# Designing an antibody against a Natrinema output domain

The target is a halobacterial output domain-containing protein from Natrinema, or possibly one domain of it: MPTTVPTSTRVVQGVAAREGVDPIDLEPPLHAVVDTDALDALYRPVGDGSRTPVAVEFSYRGHRIHIDDSGEIDLSADVSATGSTPSENEN

The starting binder is an antibody Fv: VH: EVQLVESGGGLVQPGGSLRLSCAASGFTFGKSNMHWVRQAPGKGLEWVASINVGKGRTSYADSVKGRFTISADTSKNTAYLQMNSLRAEDTAVYYCARRRSGRGPSSSESLTLYWGQGTLVTVSS VL: DIQMTQSPSSLSASVGDRVTITCRASQSNFDLRAWYQQKPGSAPSLLIYSASYRASGVPSRFSGSRSGTDFTLTISSLQPEDFATYYCQQWESPLILTFGQGTKVEIK

The site centres on a target helix that includes Gln13 to Glu19, the loop from Gly20 to Asp22, and a strand spanning Glu72 to Leu75. Numbering runs sequentially along each chain. All structures and binding effects here come from computation rather than measurement.

## The loops around the target helix

Trial 1 puts asparagine in place of heavy-chain Gly102 and arginine in place of light-chain Ser28. Computed binding goes down sharply. Asn102 keeps the backbone hydrogen bond to target Glu19, while Arg28 trades a hydrogen bond with target Glu72 for packing against it and bonds to Arg10 and Ser70. The binder shifts, and heavy-chain Arg103 loses target Glu19 and Arg61.

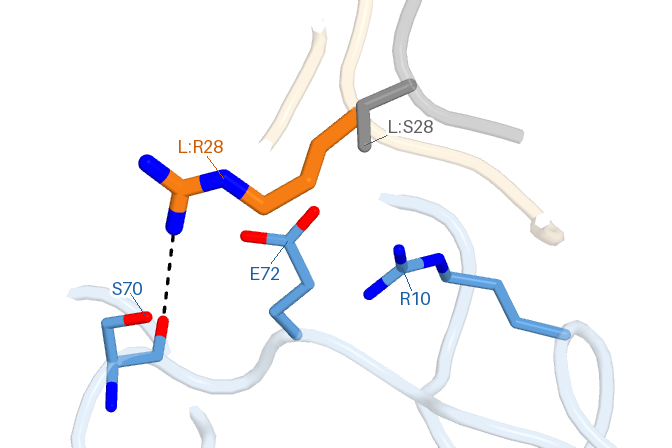
Arginine in place of light-chain Ser28 near target Arg10, Ser70 and Glu72, with the old side chain gray, the new one orange and target residues blue. Here and below, any dashes link polar atoms that lie close in one sampled model; the text follows the consensus of the predictions, so the two can differ.

Trial 2 places lysine at heavy-chain Arg57 and asparagine at light-chain Leu32, which is predicted to impair binding. Arg57 forms salt bridges with target Asp22 and Asp25, whereas lysine reaches only Asp22. Polar Asn32 gives up leucine's packing on target Ala17 and Arg18, merely grazing Ala17. Either loss could matter.

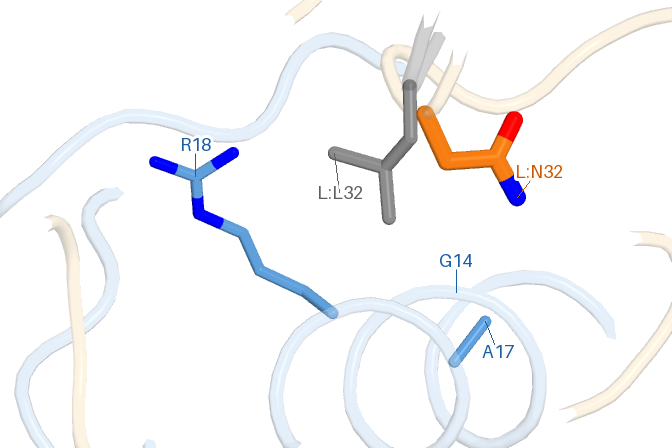
Asparagine in place of light-chain Leu32, with target Gly14, Ala17 and Arg18.

With tryptophan in place of heavy-chain Arg57 and arginine in place of heavy-chain Gly102, trial 3 ranks far lower. No reliable binding arrangement emerges. Tryptophan cannot replace the salt bridges, and arginine may crowd the approach to target Glu19.

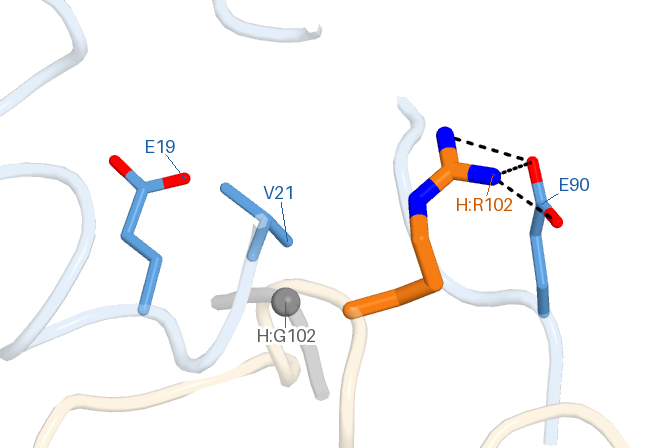
Arginine in place of heavy-chain Gly102, with target Glu19, Val21 and Glu90.

Trial 4 introduces leucine for heavy-chain Ser101 and isoleucine for light-chain Phe30, a pair predicted to be strongly deleterious. The complex cannot be modelled with confidence. The mutations remove a hydroxyl that bonds to the target's Gly20 backbone and a flat ring that lies against its Gln13 and Gly14.

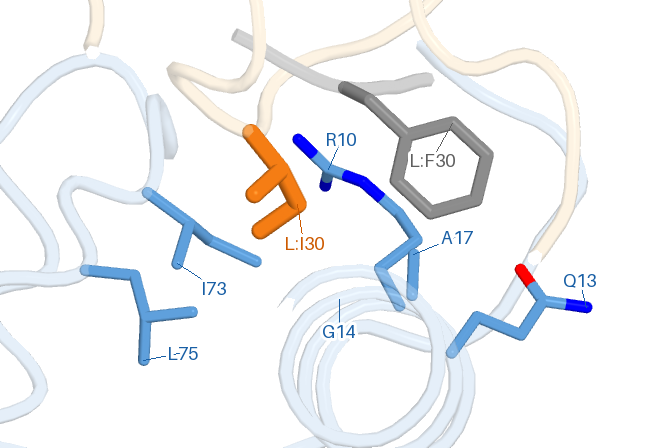
Isoleucine in place of light-chain Phe30, with target residues including Gln13, Gly14 and Leu75.

## CDR-L1 and the target strand

Trial 5 puts asparagine in place of light-chain Asp31 and glutamate in place of light-chain Tyr53. Computed binding goes up, and both mutations are carried forward. Asp31 sits close to the like charge of target Asp74; the similarly sized amide instead hydrogen-bonds to Asp74 and the Leu75 backbone. Heavy-chain Lys31 also gains a salt bridge with target Glu90. Position 53 has no steady contact before or after, so Asn31 is the likelier cause, though it is not tested alone.

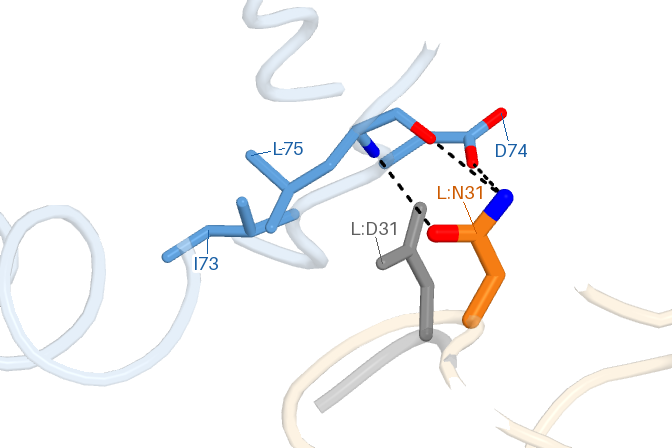
Asparagine in place of light-chain Asp31, with target Ile73, Asp74 and Leu75.

Trial 6 combines alanine for heavy-chain Phe27, tryptophan for light-chain Phe30 and valine for light-chain Leu32. It ranks far below the best design so far. Trp30 extends its packing to target Ala17, but the shorter Val32 loses that residue, and Ala27 drops a faint contact with target Asn91. Heavy-chain Ser101 also loses its Gly20 bond, suggesting effects beyond the mutated sites.

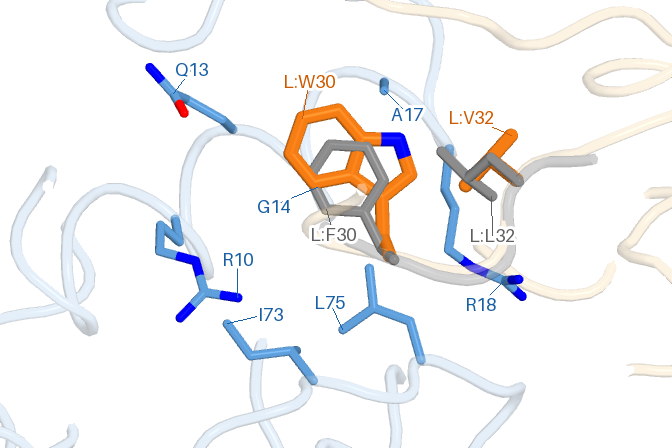
Tryptophan and valine in place of light-chain Phe30 and Leu32, with target residues including Gly14, Ala17 and Arg18.

In trial 7, aspartate replaces heavy-chain Lys31, isoleucine replaces light-chain Asn29 and glutamine replaces light-chain Asn31. Together they are predicted to impair binding. The charge reversal removes salt bridges to target Glu88 and Glu90, and Ile29 loses light contacts with Arg10 and Ile73. The longer Gln31 keeps target Asp74 but misses the Leu75 backbone, and the binder shifts.

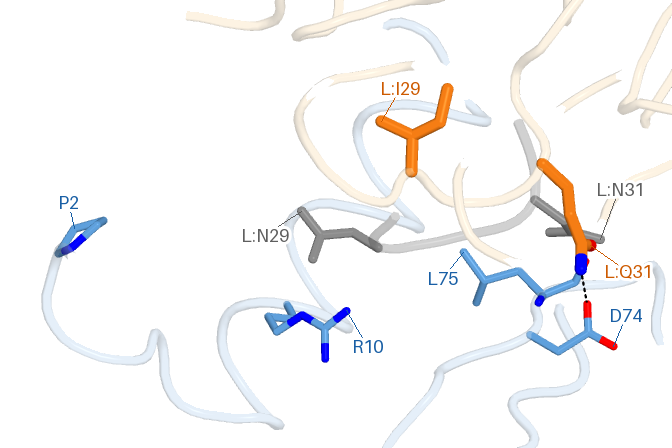
Glutamine and isoleucine in place of light-chain Asn31 and Asn29, with target Pro2, Arg10, Asp74 and Leu75.

## The Glu19–Gly20 region and the light-chain edge

Trial 8 puts tyrosine in place of both heavy-chain Asn33 and light-chain Glu92. Computed binding goes down steeply, leaving no dependable model of the complex. Asn33 bonds to the target's Gly20 backbone, where a large ring may not fit. Glu92 has no steady target contact, but its replacement could also contribute.

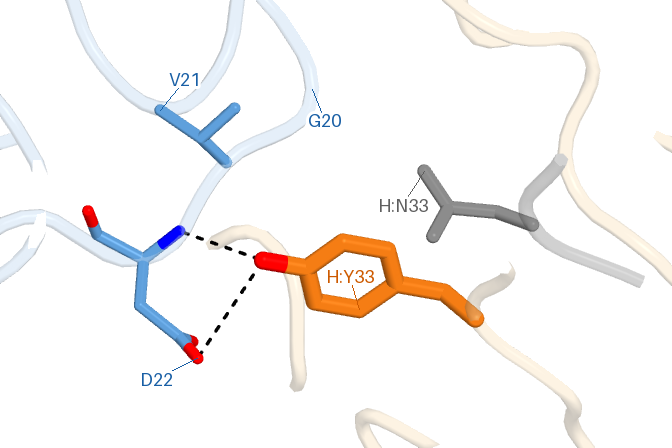
Tyrosine in place of heavy-chain Asn33, with target Gly20, Val21 and Asp22.

Trial 9 brings aspartate for heavy-chain Gly102, lysine for heavy-chain Arg103 and methionine for light-chain Gln27, and ranks far lower. The binder's placement becomes uncertain. Gly102 and Arg103 both engage target Glu19, and Gln27 rests on target Pro2. An added carboxylate near Glu19 may be repelled.

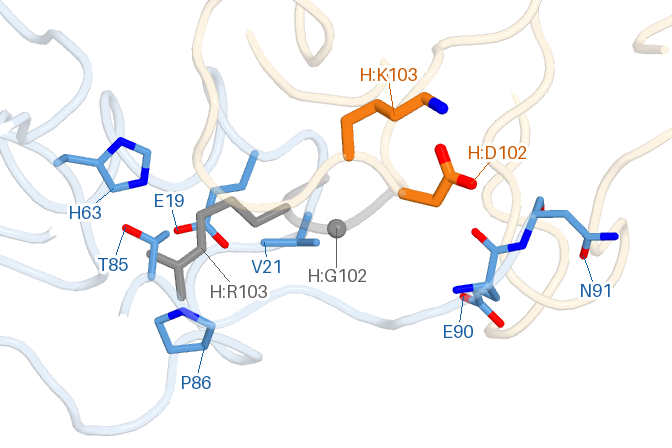
Aspartate and lysine in place of heavy-chain Gly102 and Arg103, laid onto the earlier design's pose, with target residues including Glu19, His63 and Glu90.

Tyrosine in place of light-chain Gln27 and tryptophan in place of light-chain Asn31 are predicted to be deleterious in trial 10. Tyr27 loses target Pro2. Trp31 abandons the bonds to target Asp74 and Leu75 and settles on Gly14, apparently displacing light-chain Phe30, which loses Gln13 and Gly14.

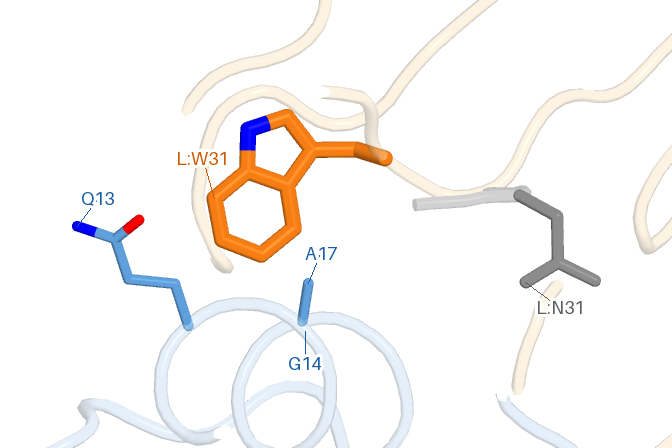
Tryptophan in place of light-chain Asn31, with the old binder laid onto the new pose and target Gln13, Gly14 and Ala17.

Trial 11 pairs aspartate in place of heavy-chain Gly102 with leucine in place of light-chain Asn29. Computed binding goes down. Leu29 only brushes target Ile73. Asp102 loses the backbone bond to target Glu19, and its neighbours Ser101 and Arg103 lose Gly20 and Glu19, respectively. New contacts elsewhere in the loop do not appear to compensate.

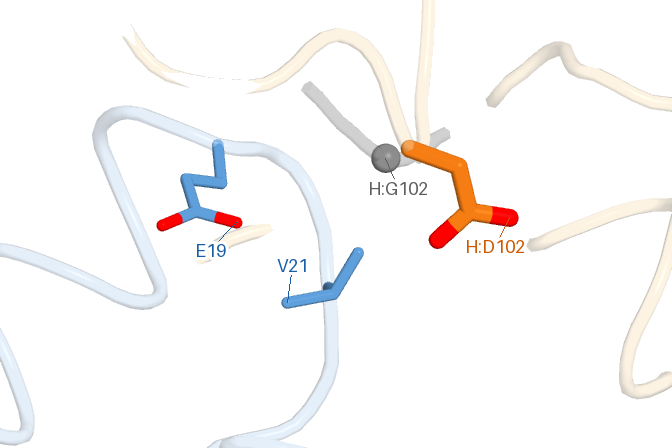
Aspartate in place of heavy-chain Gly102, with target Glu19 and Val21.

Trial 12 introduces histidine for heavy-chain Lys31, leucine for heavy-chain Arg103 and histidine for light-chain Asn29. The set is predicted to improve binding, and all three are carried forward. Arg103 bonds to the backbone of target Arg61 but lies near its positive charge; leucine removes that potential repulsion and packs against Glu19 and His63. His29 lightly touches target Arg10, Glu72 and Ile73, and light-chain Phe30 gains packing on Ile73. His31 gives up the salt bridges to target Glu88 and Glu90, which therefore seem dispensable here. The gain cannot be assigned to one mutation.

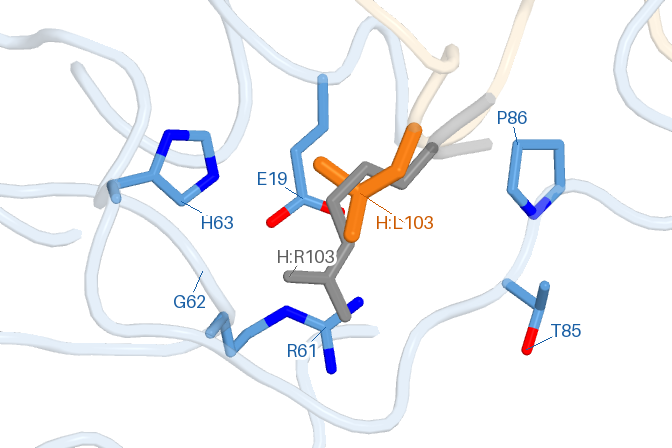
Leucine in place of heavy-chain Arg103, with target residues including Glu19, Arg61 and His63.

## Both sides of Arg18

Trial 13 puts asparagine in place of heavy-chain Ser110 and isoleucine in place of light-chain His29, and ranks below the best design so far. Asn110 exchanges a marginal contact with target Arg18 for a bond to the Glu19 backbone, while Ile29 makes no steady contact. The binder shifts: heavy-chain Ser107 loses its bond to target Arg18, Leu103 leaves Glu19, and light-chain Arg66 loses its salt bridge to Glu72.

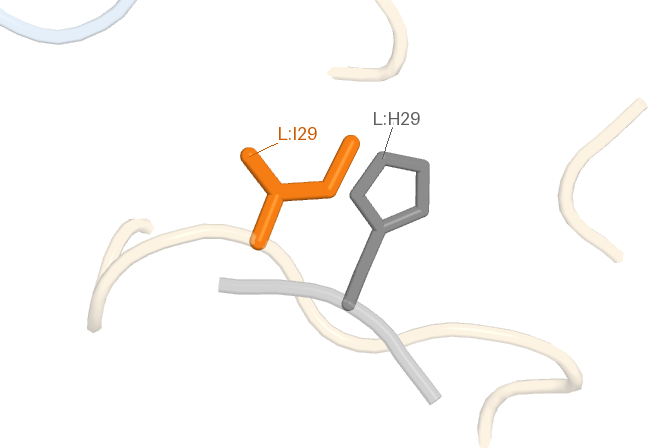
Isoleucine in place of light-chain His29, with the old binder laid onto the new pose and no target residue close enough to draw.

In trial 14, light-chain Phe30 and Ser93 become tyrosine and light-chain Leu32 becomes phenylalanine. This is predicted to impair binding. Tyr30 bonds to the backbone of target Arg10 and Gly14, Phe32 spreads onto Gly14 and Leu75, and Tyr93 engages Gln13 and Pro23. However, light-chain Asn31 loses its bond to target Asp74, and Pro94 leaves Ala16 and Ala17. The added bulk may disrupt the existing fit.

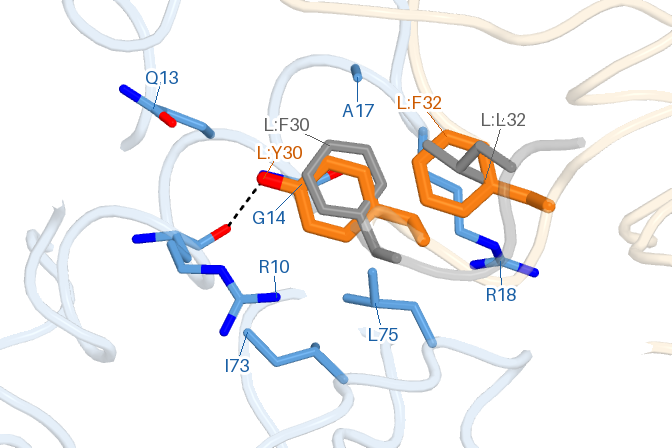
Tyrosine and phenylalanine in place of light-chain Phe30 and Leu32, with target residues including Arg10, Gly14, Arg18 and Leu75.

With lysine in place of heavy-chain Arg57 and threonine in place of heavy-chain Gly102, computed binding goes down in trial 15. Lys57 pairs with target Asp22 rather than Asp25, which heavy-chain Lys55 picks up. Thr102 loses the Glu19 backbone bond and rests on target Asn89, while heavy-chain Leu103 and Ser107 lose Glu19 and Arg18, respectively.

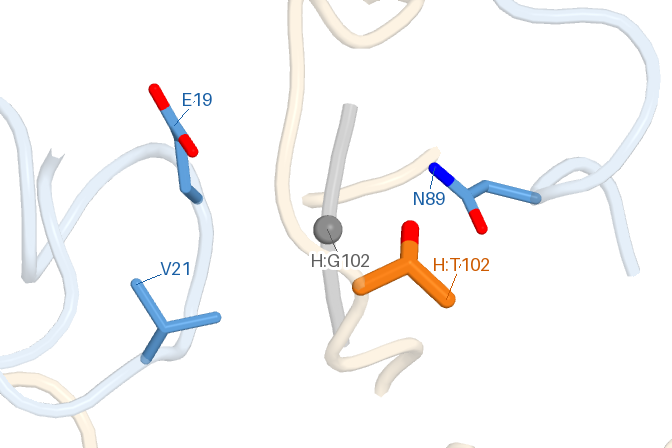
Threonine in place of heavy-chain Gly102, with target Glu19, Val21 and Asn89.

## The whole interface

The best design overall comes from trial 12: VH: EVQLVESGGGLVQPGGSLRLSCAASGFTFGHSNMHWVRQAPGKGLEWVASINVGKGRTSYADSVKGRFTISADTSKNTAYLQMNSLRAEDTAVYYCARRRSGLGPSSSESLTLYWGQGTLVTVSS VL: DIQMTQSPSSLSASVGDRVTITCRASQSHFNLRAWYQQKPGSAPSLLIYSASERASGVPSRFSGSRSGTDFTLTISSLQPEDFATYYCQQWESPLILTFGQGTKVEIK

It carries heavy-chain His31 and Leu103 and light-chain His29, Asn31 and Glu53. Its predicted binding is far better than the starting design's, with moderate confidence in the modelled interface.

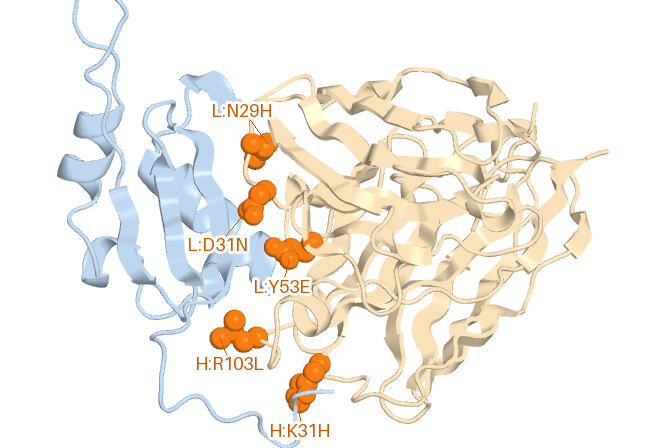
The final complex, with the target pale blue, the binder pale orange and side chains that differ from the start as orange spheres.

The predictions favor a binder that hydrogen-bonds to the target backbone from Ala17 to Gly20, using heavy-chain Asn33, Arg99, Ser101 and Gly102. Every trial replacing that glycine ranks lower, though each includes other mutations. Heavy-chain Arg57 suits the acidic Asp22 and Asp25, while uncharged Leu103 suits the surface by Glu19, Arg61 and His63.

On the light chain, they favor Phe30, Leu32 and Pro94 packed against the helix, a short neutral amide at position 31 facing Asp74 and Leu75, and Ser28 and Arg66 holding Glu72. They argue against like charges near the target's Asp74, Glu19 and Arg61, and against larger side chains that gain contacts by displacing those already in place.